Researcher: The target is a transthyretin-like family protein from Strongyloidea.

Target sequence: MRPVVTVLLTISTAFTCDLTAKLLSESNEPVWAQFLFHNGTESPVYEFKSKDSNHTVNIMGSPCNMKPTVLKSYKEKPGRDSKPLGESSAFIEGVGMLDYQIYANSPPRMGMRLGVSCGFGDCGARG

Starting nanobody: QVQLVESGGGLVQPGRSLRLSCAASGYTSSIIATAWYRQAPGKQRELVASIHRKGATNYADSVKGRFTISRDNGKNTVYLQMNSLKPEDTAVYYCNVDIRDYWGQGTQVTVSS

Backbone model:
């Protein structure tokens, strides 16, 4: 009789994402931005009054990278039916910081990343 | 306003060690992440290592296993221990807080025979 060895593989993937996003305006004109987070919720609408205006946004999840994190930008304060100027969409994960640049006439861009992986989408430079 | 002072750079032979320090002063209680970057002549500035206020660390592949980033008990000084230095590590090393917010003046590290 062969001995029966039962191997129970327990895969524990406690993967907690904790990202700090720094949003920085490169526009001398007012611009607005809003996240659609990976969990389907929306951030407040952030106003950037002038160049170097910024906002800091925390993004959390377990995990964050099963759906994209989307940042939309607008040339005017958005209402319910406003069309964005553009967007940055990416699958991001980790414990760290990243930045986004907001522009008057082009989509927002993900910039530098510290401790943040980007597997697919509008990824910026590893920072 | 936060001010950053890097120190510990110098000229060393390959295989030796240096320890860089980044001392922060001013309003430091809200610092989320501190990082070391380096820039060699003619190259883009690149991330070397970072440490998050929650303790998570990250390293460039080129320095993993050789460099260690750490923070003192008061969390006002961040260190980069650089072991097994190579000529390719020659660069100006910059300390940064919270990505774009605050940068130091840089400290030169030169690794050559």
């Amino acid at each position: 009789m062969r001995p029966v060895v039962t191997v129970l593989l327990t895969i524990s993937t406690a993967f907690t994402c904790d990202l700090t996003a720094k949003l920085l305006s490169e526009s001398n004109e007012p611009v607005w931005a809003q996240f659609l987070f990976h969990n389907g919720t929306e951030s407040p609408v952030y106003e950037f009054k002038s160049k170097d205006s910024n906002h800091t946004v925390n993004i959390m999840g377990s995990p964050c990278n099963m759906k994209p994190t989307v940042l939309k930008s607008y040339k005017e304060k958005p209402g319910r039916d406003s069309k964005p100027l553009g967007e940055s969409s990416a699958f991001i994960e980790g414990v760290g910081m990243l930045d986004y640049q907001i522009y008057a006439n082009s989509p927002p861009r993900m910039g530098m990343r510290l401790g943040v992986s980007c597997g697919f989408g509008d990824c910026g430079a590893r920072g | 306003q936060v001010q950053l002072v890097e120190s510990g750079g110098g000229l060393v032979q390959p295989g030796r060690s240096l320890r860089l320090s980044c001392a922060a002063s001013g309003y430091t209680s809200s610092i989320i992440a501190t990082a070391w970057y380096r820039q060699a002549p003619g190259k883009q500035r690149e991330l070397v290592a970072s440490i998050h206020r929650k303790g998570a660390t990250n390293y460039a592949d080129s320095v993993k296993g050789r460099f260690t980033i750490s923070r003192d008990n008061g969390k006002n000084t961040v260190y980069l221990q650089m072991n097994s230095l190579k000529p390719e590590d020659t660069a100006v090393y910059y300390c940064n807080v919270d990505i774009r917010d605050y940068w130091g003046q840089g400290t030169q590290v030169t690794v050559s025979s």

Modeller: All structures and effects on binding here are a model's predictions, presumably reasonable but not measured.

Researcher: Binder A33, in CDR1, rests against target M97. How does A33F change binding?

Modeller: It erodes predicted binding. The model finds no reliable placement for the binder, perhaps because a phenyl ring needs more room than alanine's methyl group.

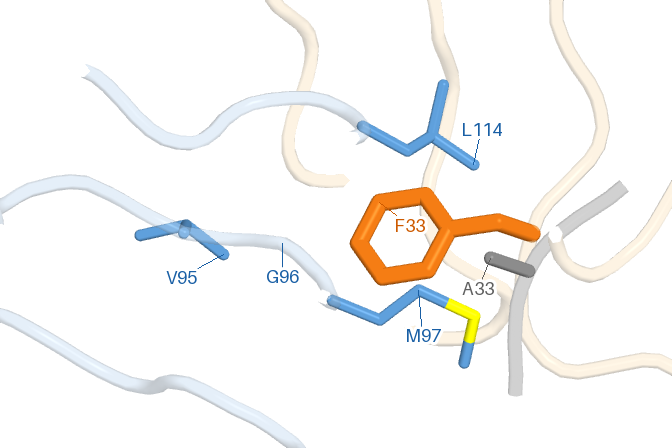
A33F near target M97 and L114, with the old side chain gray, the new one orange and target residues blue. Only one of the repeated predictions is pictured each time, with dashes for its possible hydrogen bonds; some don't hold up in repeat predictions, and the text doesn't count them.

Researcher: Binder S50, in CDR2, touches target L114. Does S50R tend to improve or spoil binding?

Modeller: It tends to spoil it in the prediction, leaving the pose uncertain. Arginine's long, charged side chain may not fit beside that leucine.

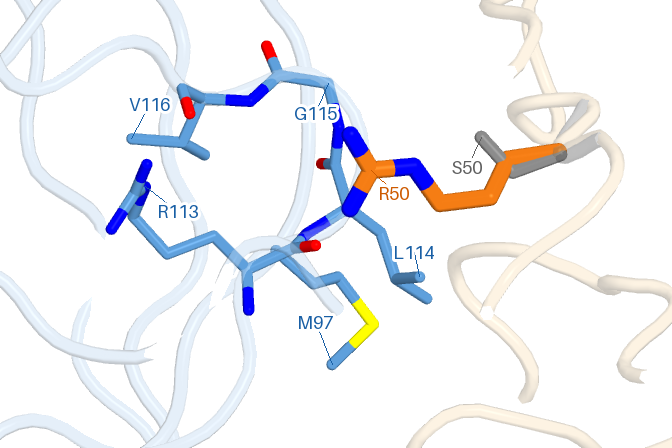
S50R overlaid on the earlier pose, near target R113, L114 and G115.

Researcher: Binder N58, in CDR2, lies against target G115. Is N58Q good or bad for binding?

Modeller: Good, as modelled, and this becomes the working design. Q58 hydrogen-bonds to the backbone of target G115, probably because the extra methylene brings its amide within reach. Elsewhere, binder R100 loses its contact with target Q101.

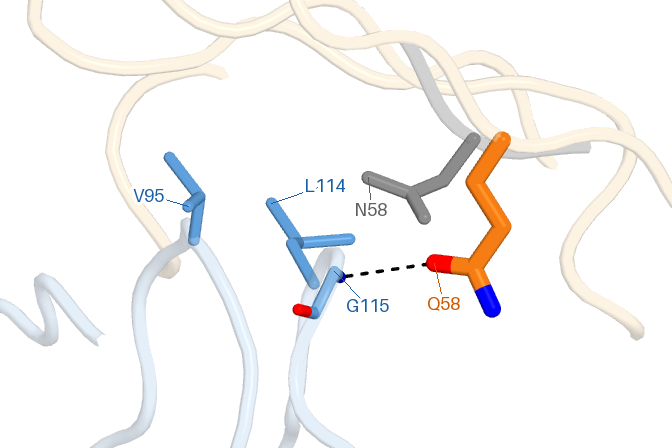
N58Q beside target V95, L114 and G115.

Researcher: Binder I99, in CDR3, meets target M97, L98, D99, M112 and L114. Does I99L give the target a stronger partner than the working design?

Modeller: Yes, a stronger predicted partner, so we keep it. L99 contacts target M97, L98 and L114. That narrower set doesn't explain the gain, though leucine's branching may suit this largely nonpolar strand surface better.

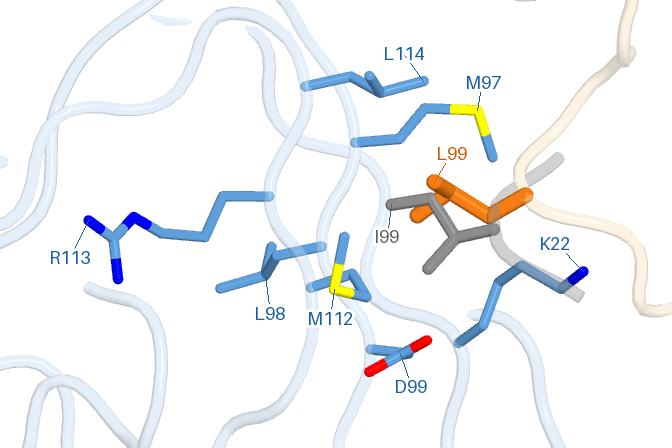
I99L among target M97, L98, D99, M112 and L114.

Researcher: With binder L99 now on target M97, L98 and L114, what does L99H do to binding?

Modeller: It sharply erodes modelled binding, and no dependable pose emerges. A polar ring is probably a poor substitute for leucine among greasy side chains.

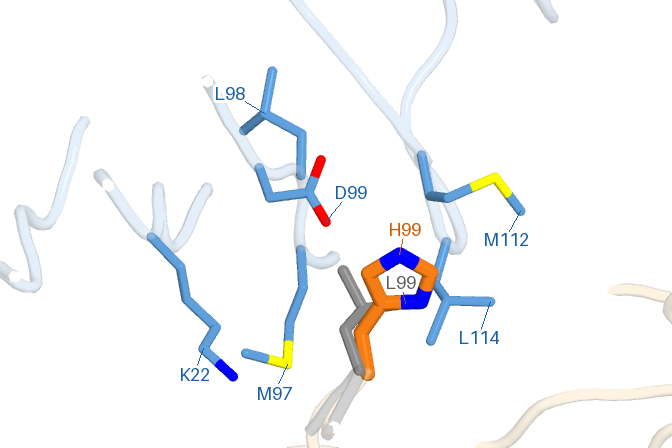
L99H overlaid on the earlier pose, near target M97, L98 and L114.

Researcher: Binder I32, in CDR1, leans on target T20 and M97. Would I32S improve binding or spoil it?

Modeller: It is predicted to spoil it badly, with the binder's position unresolved. Small, polar serine likely gives up isoleucine's hydrophobic packing.

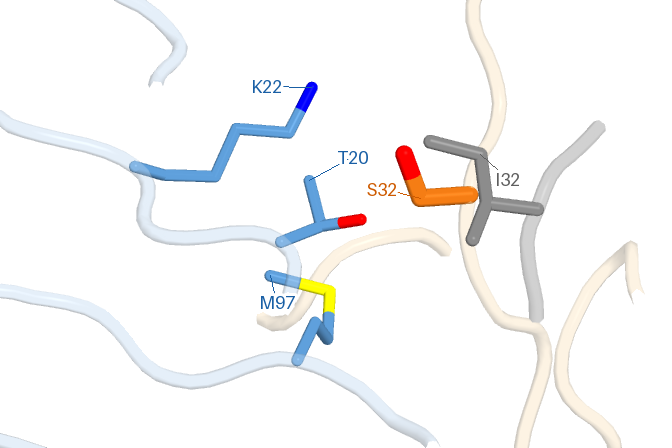
I32S beside target T20, K22 and M97.

Researcher: In CDR3, binder D98 touches target M97 and has a backbone hydrogen bond with target K22, while binder L99 covers target M97, L98 and L114. Good or bad: D98P/L99W?

Modeller: Very bad for predicted binding, with no trustworthy pose. Proline could distort the backbone and tryptophan could crowd the interface, but this design can't separate their effects.

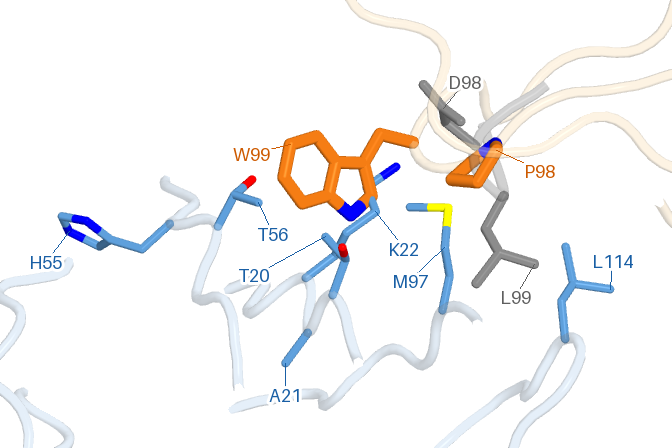
D98P/L99W overlaid on the earlier pose, near target T20, K22, M97 and L114.

Researcher: Back at binder S50, against target L114, does S50Q make a stronger partner?

Modeller: No, a much weaker one is expected, and the model can't settle on a complex. Glutamine is neutral, so length may be the problem it shares with arginine.

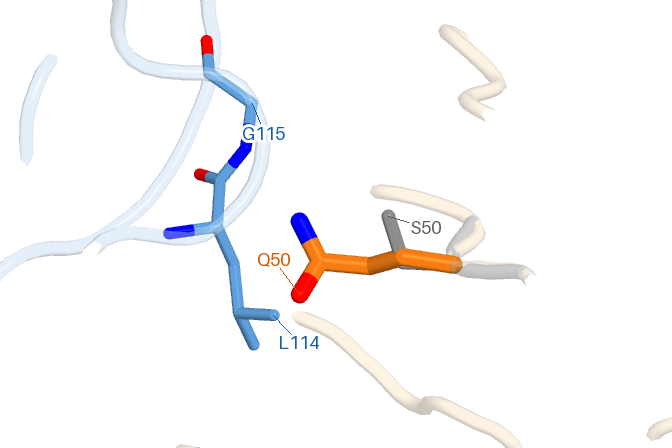
S50Q overlaid on the earlier pose, near target L114 and G115.

Researcher: How does L99F change binding, replacing the binder's leucine on target M97, L98 and L114?

Modeller: Predicted binding falls steeply, and the pose becomes unreliable. Phenylalanine is hydrophobic too, which suggests that size and shape also matter here.

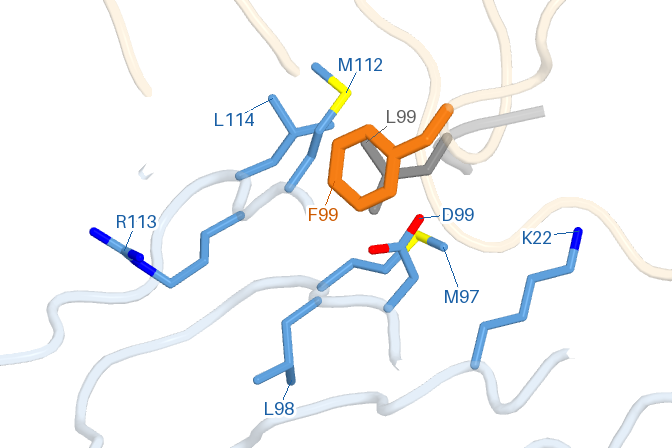
L99F among target M97, L98, M112 and L114.

Researcher: Binder A35, in CDR1, touches target L114. Binder K54, in CDR2, forms a salt bridge with target D18 and contacts target V95. Does A35E/K54I help or hurt?

Modeller: It hurts greatly in the prediction, leaving no clear binding position. Burying a charge beside leucine or removing the salt bridge could each be costly, and neither is tested alone.

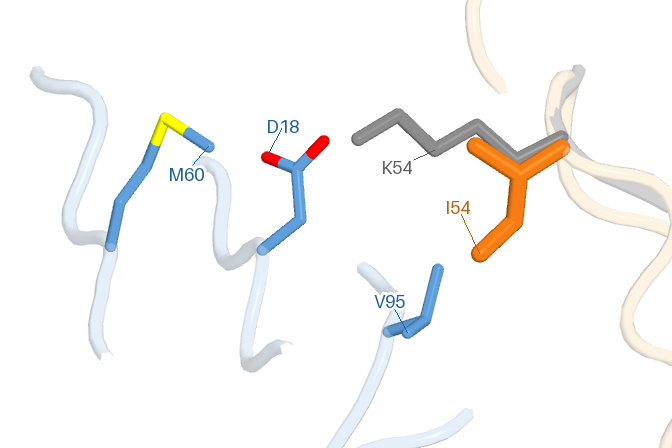
K54I overlaid on the earlier pose, near target D18, M60 and V95.

Researcher: Binder H52, in CDR2, sits over target V95 and G96. Is H52L good or bad?

Modeller: Very bad for computed binding, with no convincing pose. Leucine may be unable to reproduce the fit of histidine's flat, polar ring.

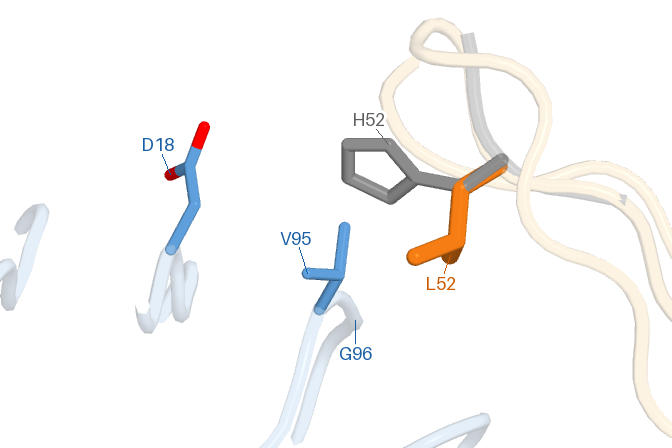
H52L overlaid on the earlier pose, near target D18, V95 and G96.

Researcher: Binder S50 and L99 both touch target L114, and L99 also meets target M97 and L98. Does S50N/L99N give a stronger partner?

Modeller: No, a far weaker predicted one that can't be placed reliably. Losing the hydrophobic leucine is a plausible cause, but the share due to S50N is unknown.

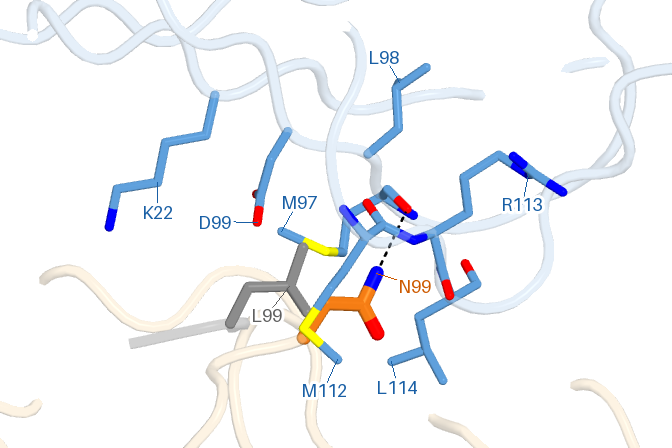
L99N among target M97, L98, M112 and L114.

Researcher: What does I32L do to binding, where the binder's isoleucine meets target T20 and M97?

Modeller: It greatly weakens modelled binding, and the pose is again uncertain. Taken with serine, this suggests the site needs isoleucine's beta-branched shape as well as its greasiness.

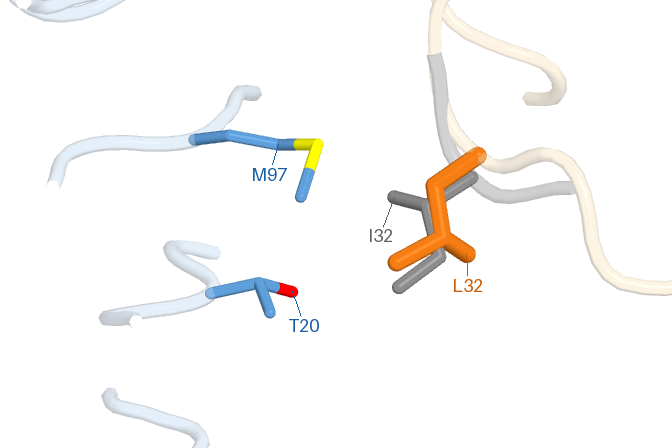
I32L beside target T20 and M97.

Researcher: Returning to binder H52, over target V95 and G96, does H52F tend to improve or spoil binding?

Modeller: It is expected to spoil it severely, with no well-defined complex. A flat ring alone seems insufficient, so histidine's compactness or its nitrogens may matter.

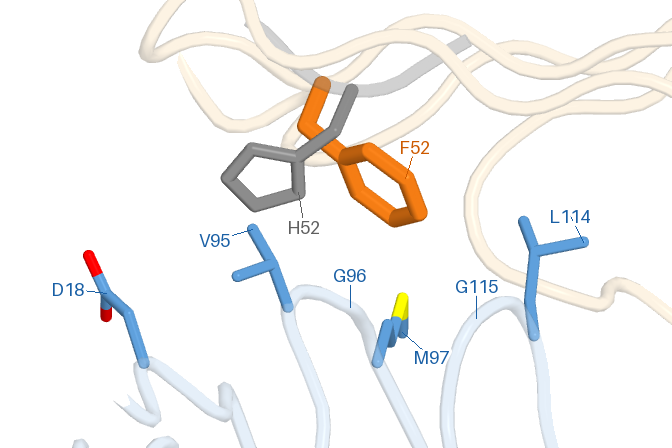
H52F near target D18, V95 and G96.

Researcher: Binder S50 still rests on target L114. Good or bad for binding: S50D?

Modeller: Good, by prediction, so it joins N58Q and I99L in the working design. D50 still touches target L114, and binder framework residue Y37 gains a hydrogen bond to the backbone of target G127. Being shorter than glutamine or arginine, aspartate may fit more easily, though the contacts don't explain why a negative charge would help.

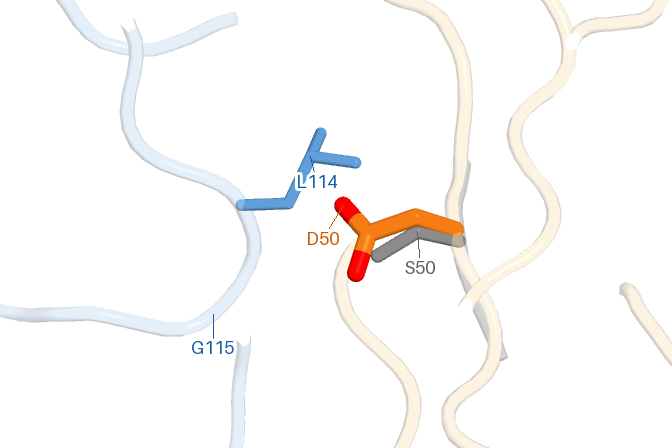
S50D beside target L114 and G115.

Researcher: In CDR2, binder A56 touches target V95, while binder Q58 lies against target G115 and hydrogen-bonds to its backbone. Does A56V/Q58N make a stronger partner?

Modeller: Yes, a stronger one as modelled, and both mutations stay. V56 contacts target V95, while the restored N58 only grazes target G115. Since glutamine was favored earlier, fuller hydrophobic packing by valine may outweigh the lost hydrogen bond, but no design isolates that.

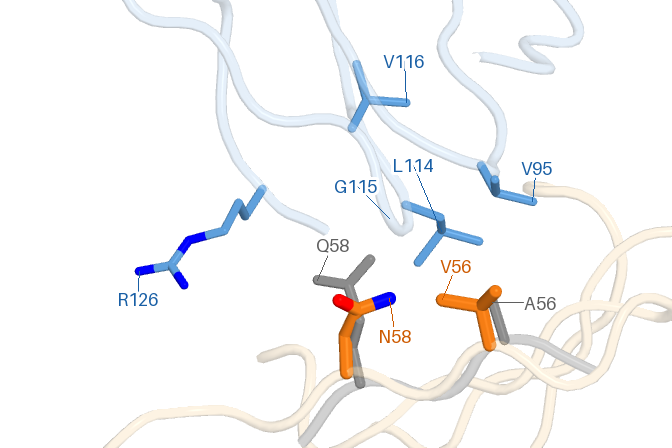
A56V/Q58N near target V95, L114 and G115.

Researcher: Which design is best overall?

Modeller: The one carrying S50D/A56V/I99L. It has a confidently modelled interface and is predicted to bind far better than the starting nanobody.

Final sequence: QVQLVESGGGLVQPGRSLRLSCAASGYTSSIIATAWYRQAPGKQRELVADIHRKGVTNYADSVKGRFTISRDNGKNTVYLQMNSLKPEDTAVYYCNVDLRDYWGQGTQVTVSS

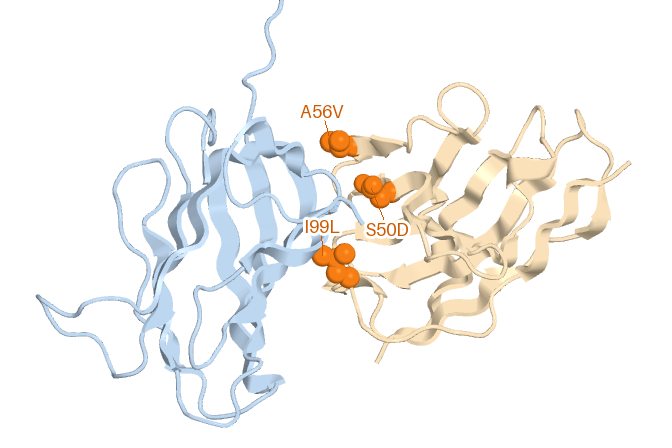
The final complex, with the target pale blue, the binder pale orange and the S50D/A56V/I99L side chains as orange spheres.

Researcher: What does this target want from a binder?

Modeller: The predictions favor closely fitted side chains over the hydrophobic strand surface around target V95, M97 and L114. On the binder, that means leucine at 99, isoleucine at 32, histidine at 52, a small residue at 33 and a short one at 50, with aspartate the best tried. The favored design also has valine at 56, alanine at 35 and framework L47 against that surface. Polar contacts complete it: binder K54 with target D18, binder D98 with target K22, and binder Y37 with target G127.

They disfavor aromatic rings at binder 33 and 99, long side chains at 50, and leucine or phenylalanine at 52. They also caution against treating similar residues as interchangeable: changing isoleucine to leucine improves predicted binding at 99 but sharply reduces it at 32.